The target was the Lon N-terminal domain of Lon protease 2 from Syntrophobacter fumaroxidans.

Target sequence: LRILPLRNMVLYPDLVLPLHVTRAGYRRLADEVYRENGLLAVVAQRNEEAEEASPADIYQVGTVGSIIKLLKQADGTYQIIVGASEKVRLRNISQAGDYLEAEVEAVPEDRSTSPEIEALALNLRMGFQKFVSLASLPLDLANFALNAERPMQLVYAVASHLALSVVERQSILEMPETKAALEHVTFYMTRQL

Starting minibinder sequence: GEKEVKKLADYYATQAKEGLGLTDKQYEELRSELEDYIRENPEEVAKNGNFSFFTLALLPKIEKIIEDGNQ

Computed backbone of the complex, before any changes:
């Protein structure tokens, strides 16, 4: 798959992310993927200051997605809407001309459930409701958390509203287990209060 | 209330501006479209009004705002 590196962001499964694409190589990548109605791997960069990522500059866990819309600005840059589906691990990252490519291996979401996971999810929902109020965010944001069906959807939804570094956002994406993910995002949310 | 409508619209529009690199004018237009959407669709917004939802729901208007800026 073609790799679209992100400098300051992590794309979580099942979310939509609007992106501004400025580099010519990444614009060409976007054109190719959109024309083909194809898939791409979206992966964070380790170095936020690099305009162009080398194989060593990107994380090895990201998301598979598609370009829902591609819009060209007057200045020649692109605005794209990317929709993520599943978490993937990258294998054999290599330079393919103007951008990186890799093989991808699906990382299944942990969908296990237990009374402990349900309790942690409830605690996160209630804590986020309080967080929204205390942080002076729009109150409707808490309603979205209450409507998340799966605990991992709740994790990603809450994480997207927190002030996290790329490293911290990436660590949440890399969590293999629902319990650990719920505990981690709860810790970050509480710290930010 | 009207205060919450504006707050939610500003929250999403600010994030969209950052993600898409919108100009101040494009941001103001998007914020106004969001306010109208929220007023007109209160139940849908209360149930589903997350960032991904707004991005998809407003996509035709985002397209128009960007295209109008390309003159």
């Amino acid at each position: 798959l073609r790799i679209l590196p992100l400098r300051n962001m992590v794309l979580y499964p099942d979310l939509v992310l609007p992106l501004h694409v400025t580099r010519a190589g990444y614009r060409r990548l976007a054109d190719e993927v959109y024309r083909e109605n194809g898939l791409l791997a979206v992966v964070a960069q380790r170095n936020e200051e690099a305009e162009e990522a080398s194989p060593a500059d990107i994380y090895q866990v990201g998301t598979v997605g598609s370009i829902i819309k591609l819009l060209k600005q007057a200045d020649g840059t692109y605005q794209i809407i990317v929709g993520a589906s599943e978490k993937v691990r990258l294998r054999n990252i290599s330079q393919a001309g103007d951008y990186l490519e890799a093989e991808v291996e699906a990382v299944p979401e942990d969908r296990s459930t237990s009374p402990e996971i349900e309790a942690l999810a409830l605690n996160l929902r209630m804590g986020f409701q309080k967080f929204v109020s205390l942080a002076s965010l729009p109150l409707d944001l808490a309603n979205f958390a209450l409507n998340a069906e799966r605990p991992m959807q709740l994790v990603y939804a809450v994480a997207s509203h927190l002030a996290l570094s790329v490293v911290e956002r990436q660590s949440i994406l890399e969590m293999p287990e629902t319990k650990a993910a719920l505990e981690h995002v709860t810790f970050y949310m509480t710290r930010q209060l | 209330g009207e205060k919450e409508v504006k707050k939610l619209a500003d929250y999403y529009a600010t994030q969209a501006k950052e993600g898409l690199g919108l100009t101040d004018k494009q941001y103001e237009e998007l914020r106004s479209e969001l306010e109208d959407y929220i007023r007109e669709n209160p139940e849908e917004v209360a149930k589903n009004g997350n960032f991904s939802f707004f991005t998809l729901a407003l996509l035709p208007k985002i397209e128009k705002i960007i295209e109008d800026g390309n003159q």

Every structure and binding outcome described here came from computation, not from experiment.

In terms of predicted binding, N50S made the binder slightly superior to the starting design. Binder residue 50 sat in the loop leading into helix 4, where both asparagine and serine rested against the target's Phe144. With serine in place, Tyr12 on the binder's helix 1 also reached the target's Leu141. The smaller polar side chain may have let the binder settle a little closer to this hydrophobic face of a target helix. The variant became the incumbent.

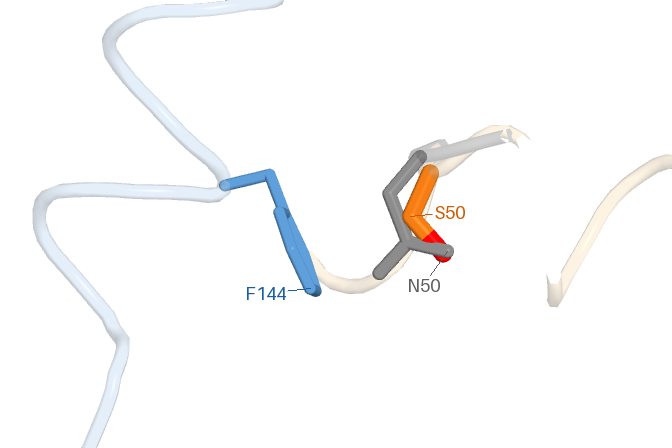
N50S beside the target's Phe144, with the old side chain in gray, the new one in orange and the target residue in blue. In every panel, a dashed line is a polar contact in that particular model; only those that persist from model to model count as bonds in the text.

The V45K variant, built from the incumbent, was predicted to be the weaker binder. Val45, on helix 3, had only grazed the target's Asp140, whereas lysine lay against it and formed a salt bridge. Elsewhere, the binder's Leu8 met the target's Phe144, and the backbone of binder Ala46 hydrogen-bonded to target Asn147. However, the binder's Tyr12 and Ser50 lost touch with the target's Leu141 and Phe144, respectively, and its Glu4 came near the like-charged Asp140. A surface salt bridge often yields little, because both charges must shed water, and this one probably did not repay the rearrangement around it. Val45 stayed.

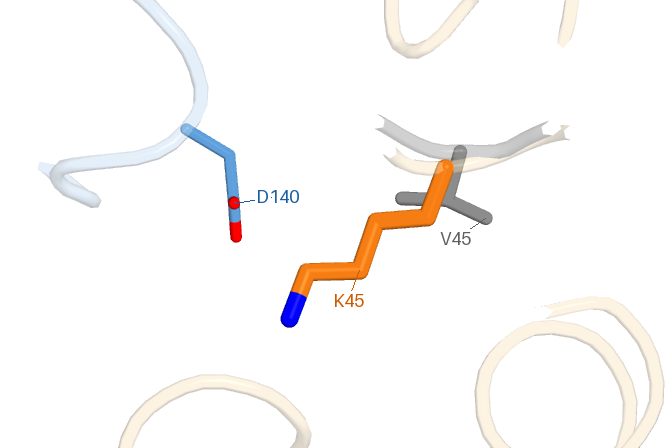
V45K and the target's Asp140.

Predicted binding improved after T55V. On the binder's helix 4, threonine and valine both pressed against Val16 and Ile81, hydrophobic residues in the target's strands. The two side chains have nearly the same shape, but valine carries a methyl group where threonine has a hydroxyl. Since the partners did not change, the gain plausibly came from no longer holding a polar group against a nonpolar patch that offered it no hydrogen bond. The incumbent now carried N50S+T55V.

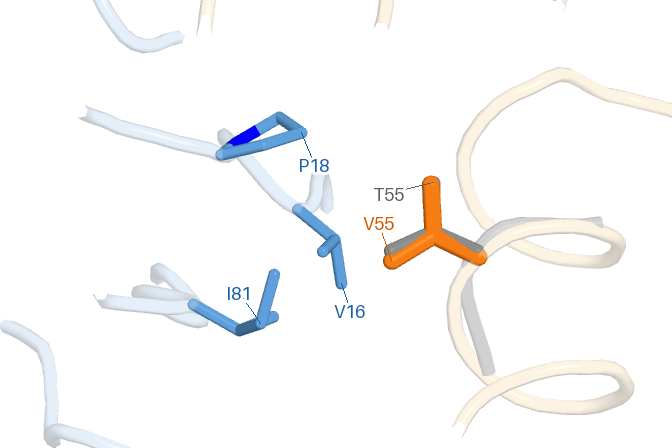
T55V with the target's Val16, Pro18 and Ile81.

For the E28D variant, computed affinity stayed about level with the incumbent's. Residue 28 lay on the binder's helix 2, and neither glutamate nor the shorter aspartate made lasting contact with the target. The binder's Glu4 drew near the target's Asp140, at no evident cost. Keeping the same charge at a position outside the interface presumably gave the target little to respond to, and the mutation was not kept.

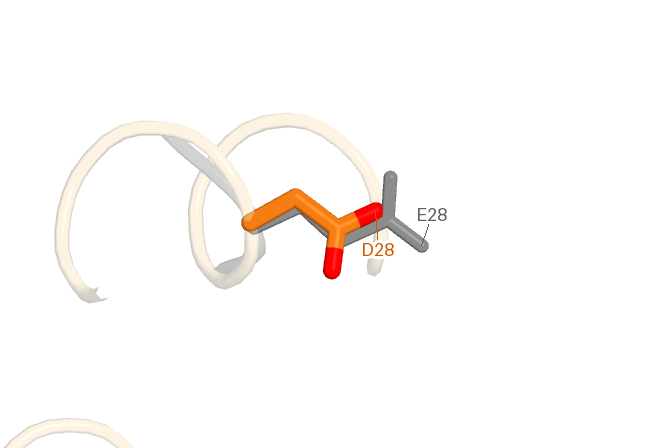
E28D, with no target residue near enough to be drawn.

As modelled, Y11I left the binder on par with the incumbent. Tyr11, on helix 1, had nestled among the target's Leu137, Pro138, Leu141 and His161, and had hydrogen-bonded to the histidine. Isoleucine reached only Pro138 and Leu141. Its neighbors shifted too: the binder's Glu4 moved its packing from target Leu139 to Pro138, binder Lys7 left target Leu137, and binder Val45 replaced Leu8 against target Asp140. The even result suggested that covering Pro138 and Leu141 with a hydrophobic group mattered more than the bond to His161, though the new contacts may also have compensated. Tyr11 was retained.

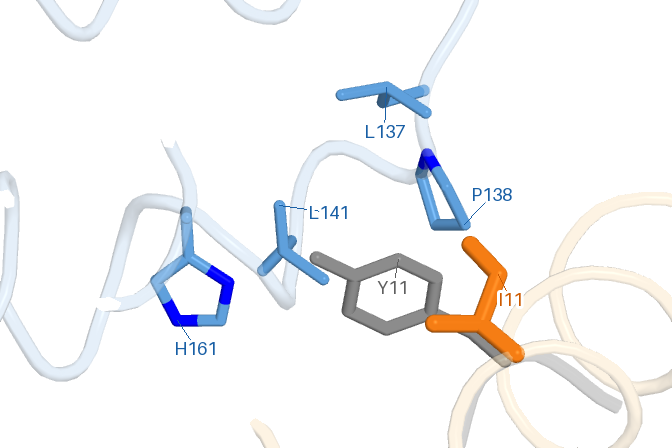
Y11I among the target's Leu137, Pro138, Leu141 and His161.

The V55L variant was predicted to bind neither more strongly nor more weakly than the incumbent. Leucine still touched the target's Val16 but exchanged Ile81 for Pro18, while the binder's adjacent Leu56 came away from Val16. The longer side chain seemed to redistribute the hydrophobic packing of helix 4 without adding to it. Taken with the threonine result, this suggested that nonpolar character counted for more than exact shape at position 55. Valine remained.

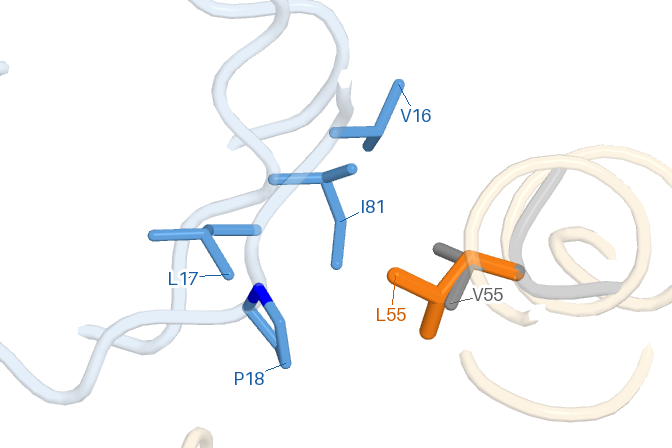
V55L with the target's Val16, Leu17, Pro18 and Ile81.

After K47Y, modelled binding was essentially unchanged. Lys47, on the binder's helix 3, had hydrogen-bonded to the target's Asn147 through its backbone, so tyrosine could keep that bond while also leaning against the asparagine. On helix 4, the binder's Glu63 and Asn70 lost their packing against the target's Lys69 and Ala74, respectively. Either these changes offset one another or the side chain at position 47 mattered little. The incumbent kept its lysine.

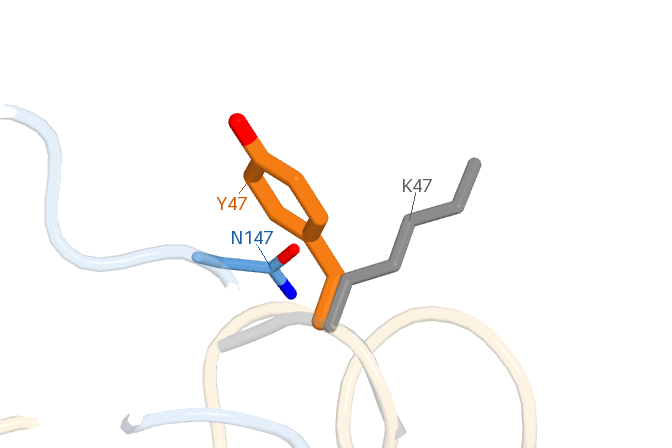
K47Y next to the target's Asn147.

For the L59I variant, predicted affinity rose above the incumbent's. Leu59, on helix 4, had lain against the target's Lys69, whose long hydrocarbon stem offers a nonpolar surface. Isoleucine held that contact and also reached the target's Ile81, although the binder's Glu63 stopped packing against Lys69 and kept only its salt bridge to it. Isoleucine branches closer to the backbone than leucine does, which probably placed its bulk where it could extend the hydrophobic patch around the binder's Val55. The incumbent became N50S+T55V+L59I.

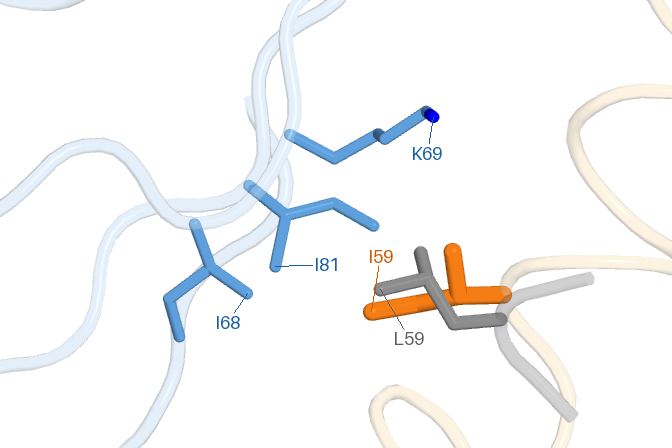
L59I with the target's Ile68, Lys69 and Ile81.

In expected binding, K7R put the binder on an equal footing with the incumbent. Lys7, on helix 1, had hydrogen-bonded to the backbone of the target's Ser136 and lain along Leu137 and Pro138 in the same loop. Arginine kept the Ser136 and Pro138 contacts but traded packing against Leu137 for a hydrogen bond to its backbone. The binder's Ser50 also regained contact with the target's Phe144. Either long, positively charged side chain apparently suited this loop's backbone carbonyls, and Lys7 stayed.

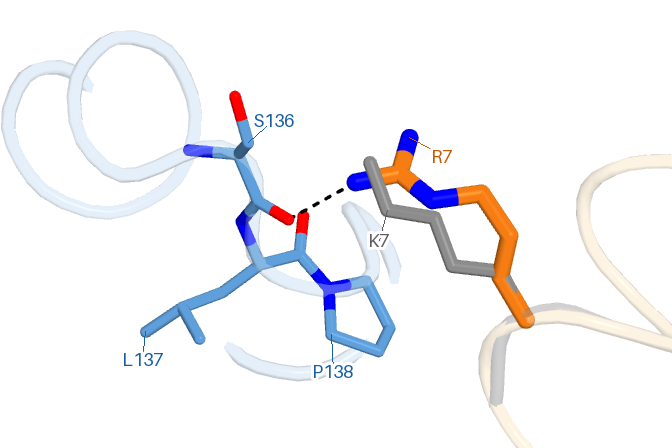
K7R alongside the target's Ser136, Leu137 and Pro138.

The E4Y variant came out as a weaker predicted binder than the incumbent. Glu4, near the start of helix 1, had touched the target's Leu139 and hydrogen-bonded to its backbone, while sitting close to the negative Asp140. Tyrosine removed that charge conflict and still touched Leu139, but the hydrogen bond vanished, and the binder's Tyr11 lost the target's Leu137. Packing gained by binder Ser50 on target Phe144, and by binder Glu63 on target Lys69, evidently did not compensate. Glutamate may have helped seat helix 1 in a way the bulky ring could not, and it was retained.

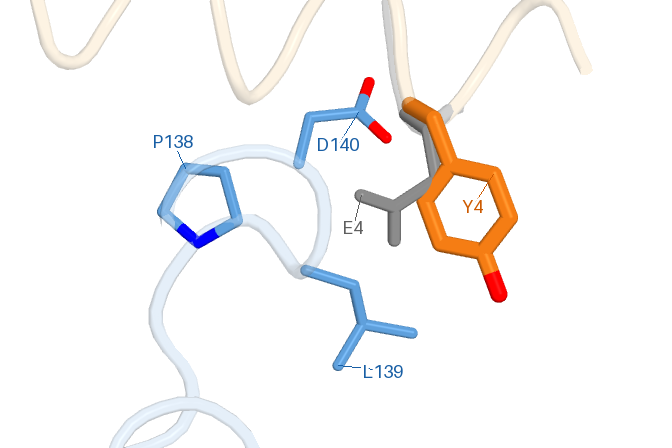
E4Y with the target's Pro138, Leu139 and Asp140.

Computed binding after N70D was about the same as before. Asn70, at the end of helix 4, had hydrogen-bonded to the backbone of the target's Lys72 and Ala74 and rested against Gln73 and Ala74. Aspartate preserved everything except the bond to Lys72, consistent with a carboxylate's ability to accept hydrogen bonds but not donate them. That bond at the binder's tip seemed to contribute little. The mutation was not carried forward.

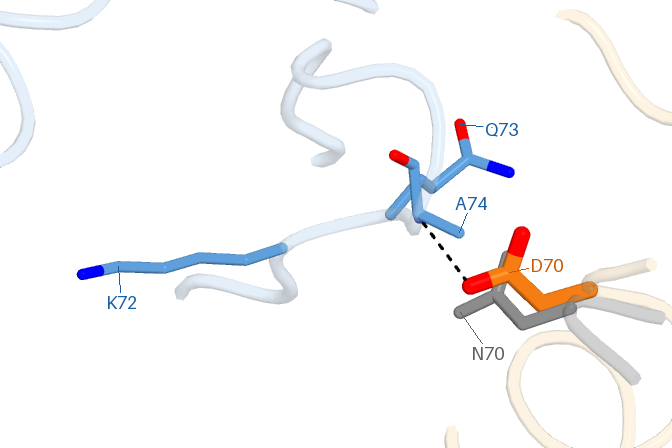
N70D near the target's Lys72, Gln73 and Ala74.

With L56V, expected affinity held level with the incumbent's. Leu56, on helix 4, had spanned the target's Val16 and Ile68, and the shorter valine reached only Val16. The binder's Ser52 picked up the target's Leu15, while binder Ile66 lost target Leu71 and binder Glu4 lost its hydrogen bond to target Leu139. The contacts did not explain why these losses cost so little, but they cautioned against blaming the E4Y result on that hydrogen bond alone. Leu56 remained.

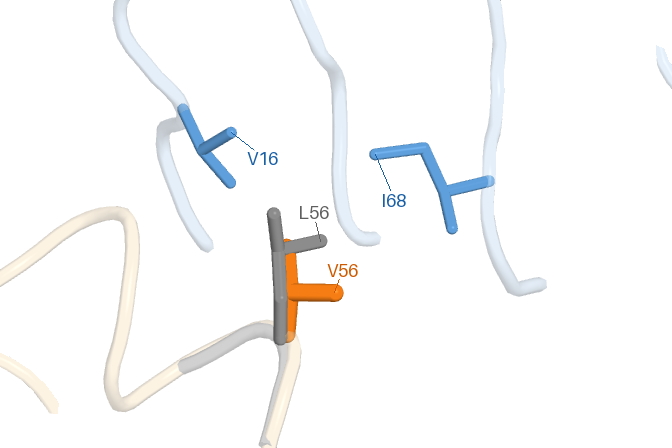
L56V with the target's Val16 and Ile68.

In predicted binding, S52F made the binder far inferior to the incumbent. Ser52, near the start of helix 4, had tucked against the target's Val16 and hydrogen-bonded to its backbone. Phenylalanine still touched Val16 but could not form the bond, and the binder's Val55 and Leu56 both lost contact with that residue. A large ring in so close an approach probably propped the helix away from the strand, disrupting the hydrophobic packing a turn farther along. The mutation was discarded.

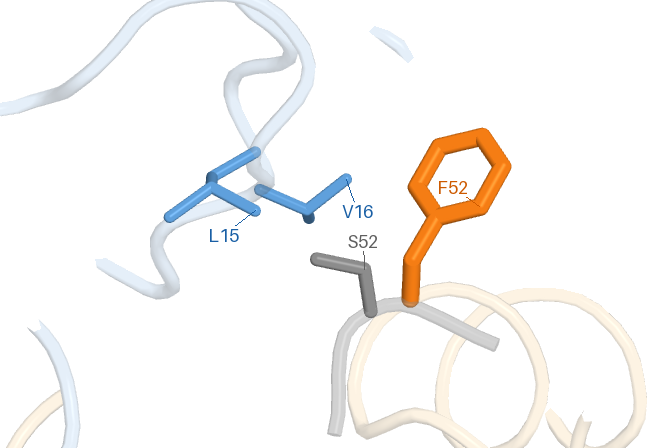
S52F beside the target's Leu15 and Val16.

The S52V variant, also built from the incumbent, was modelled as neither the stronger nor the weaker binder. Valine likewise gave up the hydrogen bond, but it fitted against the target's Leu15 as well as Val16. The binder's Leu56 left Val16, yet Val55 stayed on it and Phe51 joined, while binder Lys7 gained packing against target Ser136. This pointed to bulk as the likelier problem with phenylalanine, since a compact nonpolar residue could apparently make up for the missing bond. Ser52 was kept.

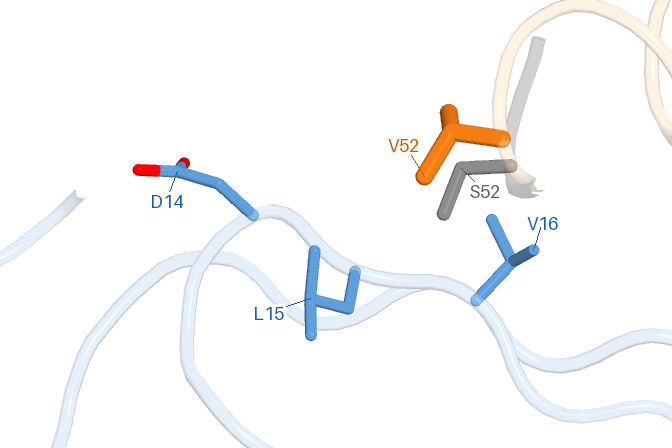
S52V with the target's Asp14, Leu15 and Val16.

The best design overall was N50S+T55V+L59I, which had a confidently modelled interface and was predicted to bind far better than the starting design.

Final sequence: GEKEVKKLADYYATQAKEGLGLTDKQYEELRSELEDYIRENPEEVAKNGSFSFFVLALIPKIEKIIEDGNQ

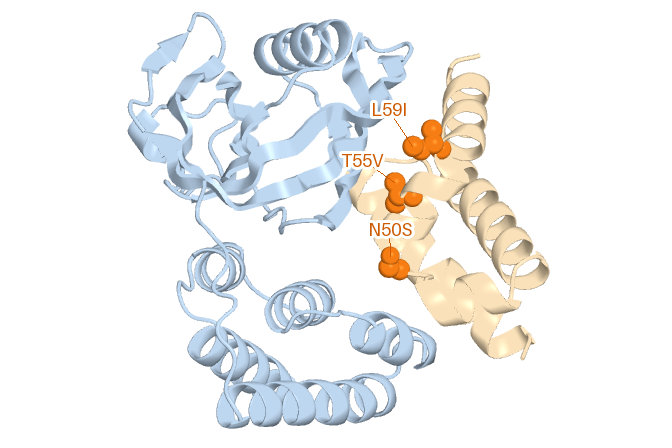
The whole final complex, with the target in pale blue, the binder in pale orange and the side chains that differ from the start as orange spheres.

Against this target, the predictions favored closely fitted hydrophobic side chains where the binder's helix 4 crossed the target's Val16, Ile81 and Lys69. That meant valine or leucine rather than threonine at position 55, isoleucine over leucine at 59, and either leucine or valine at 56. Position 52 needed a compact residue such as serine or valine, and serine was slightly preferred to asparagine at 50. The binder's Tyr12, Gly19, Leu20, Phe51, Glu63 and Ile66 also held the target, as did Leu8, but their preferences went untested.

Along helix 1, facing the target's stretch from Ser136 to Leu141, the predictions favored glutamate over tyrosine at position 4 and accepted lysine or arginine at 7 and tyrosine or isoleucine at 11. Binder positions 28, 47 and 70 tolerated the substitutions tried. The changes to avoid were a bulky ring at 52 above all, along with tyrosine at 4 and lysine at 45, where a more attractive charge arrangement came with lost packing nearby and weaker predicted binding.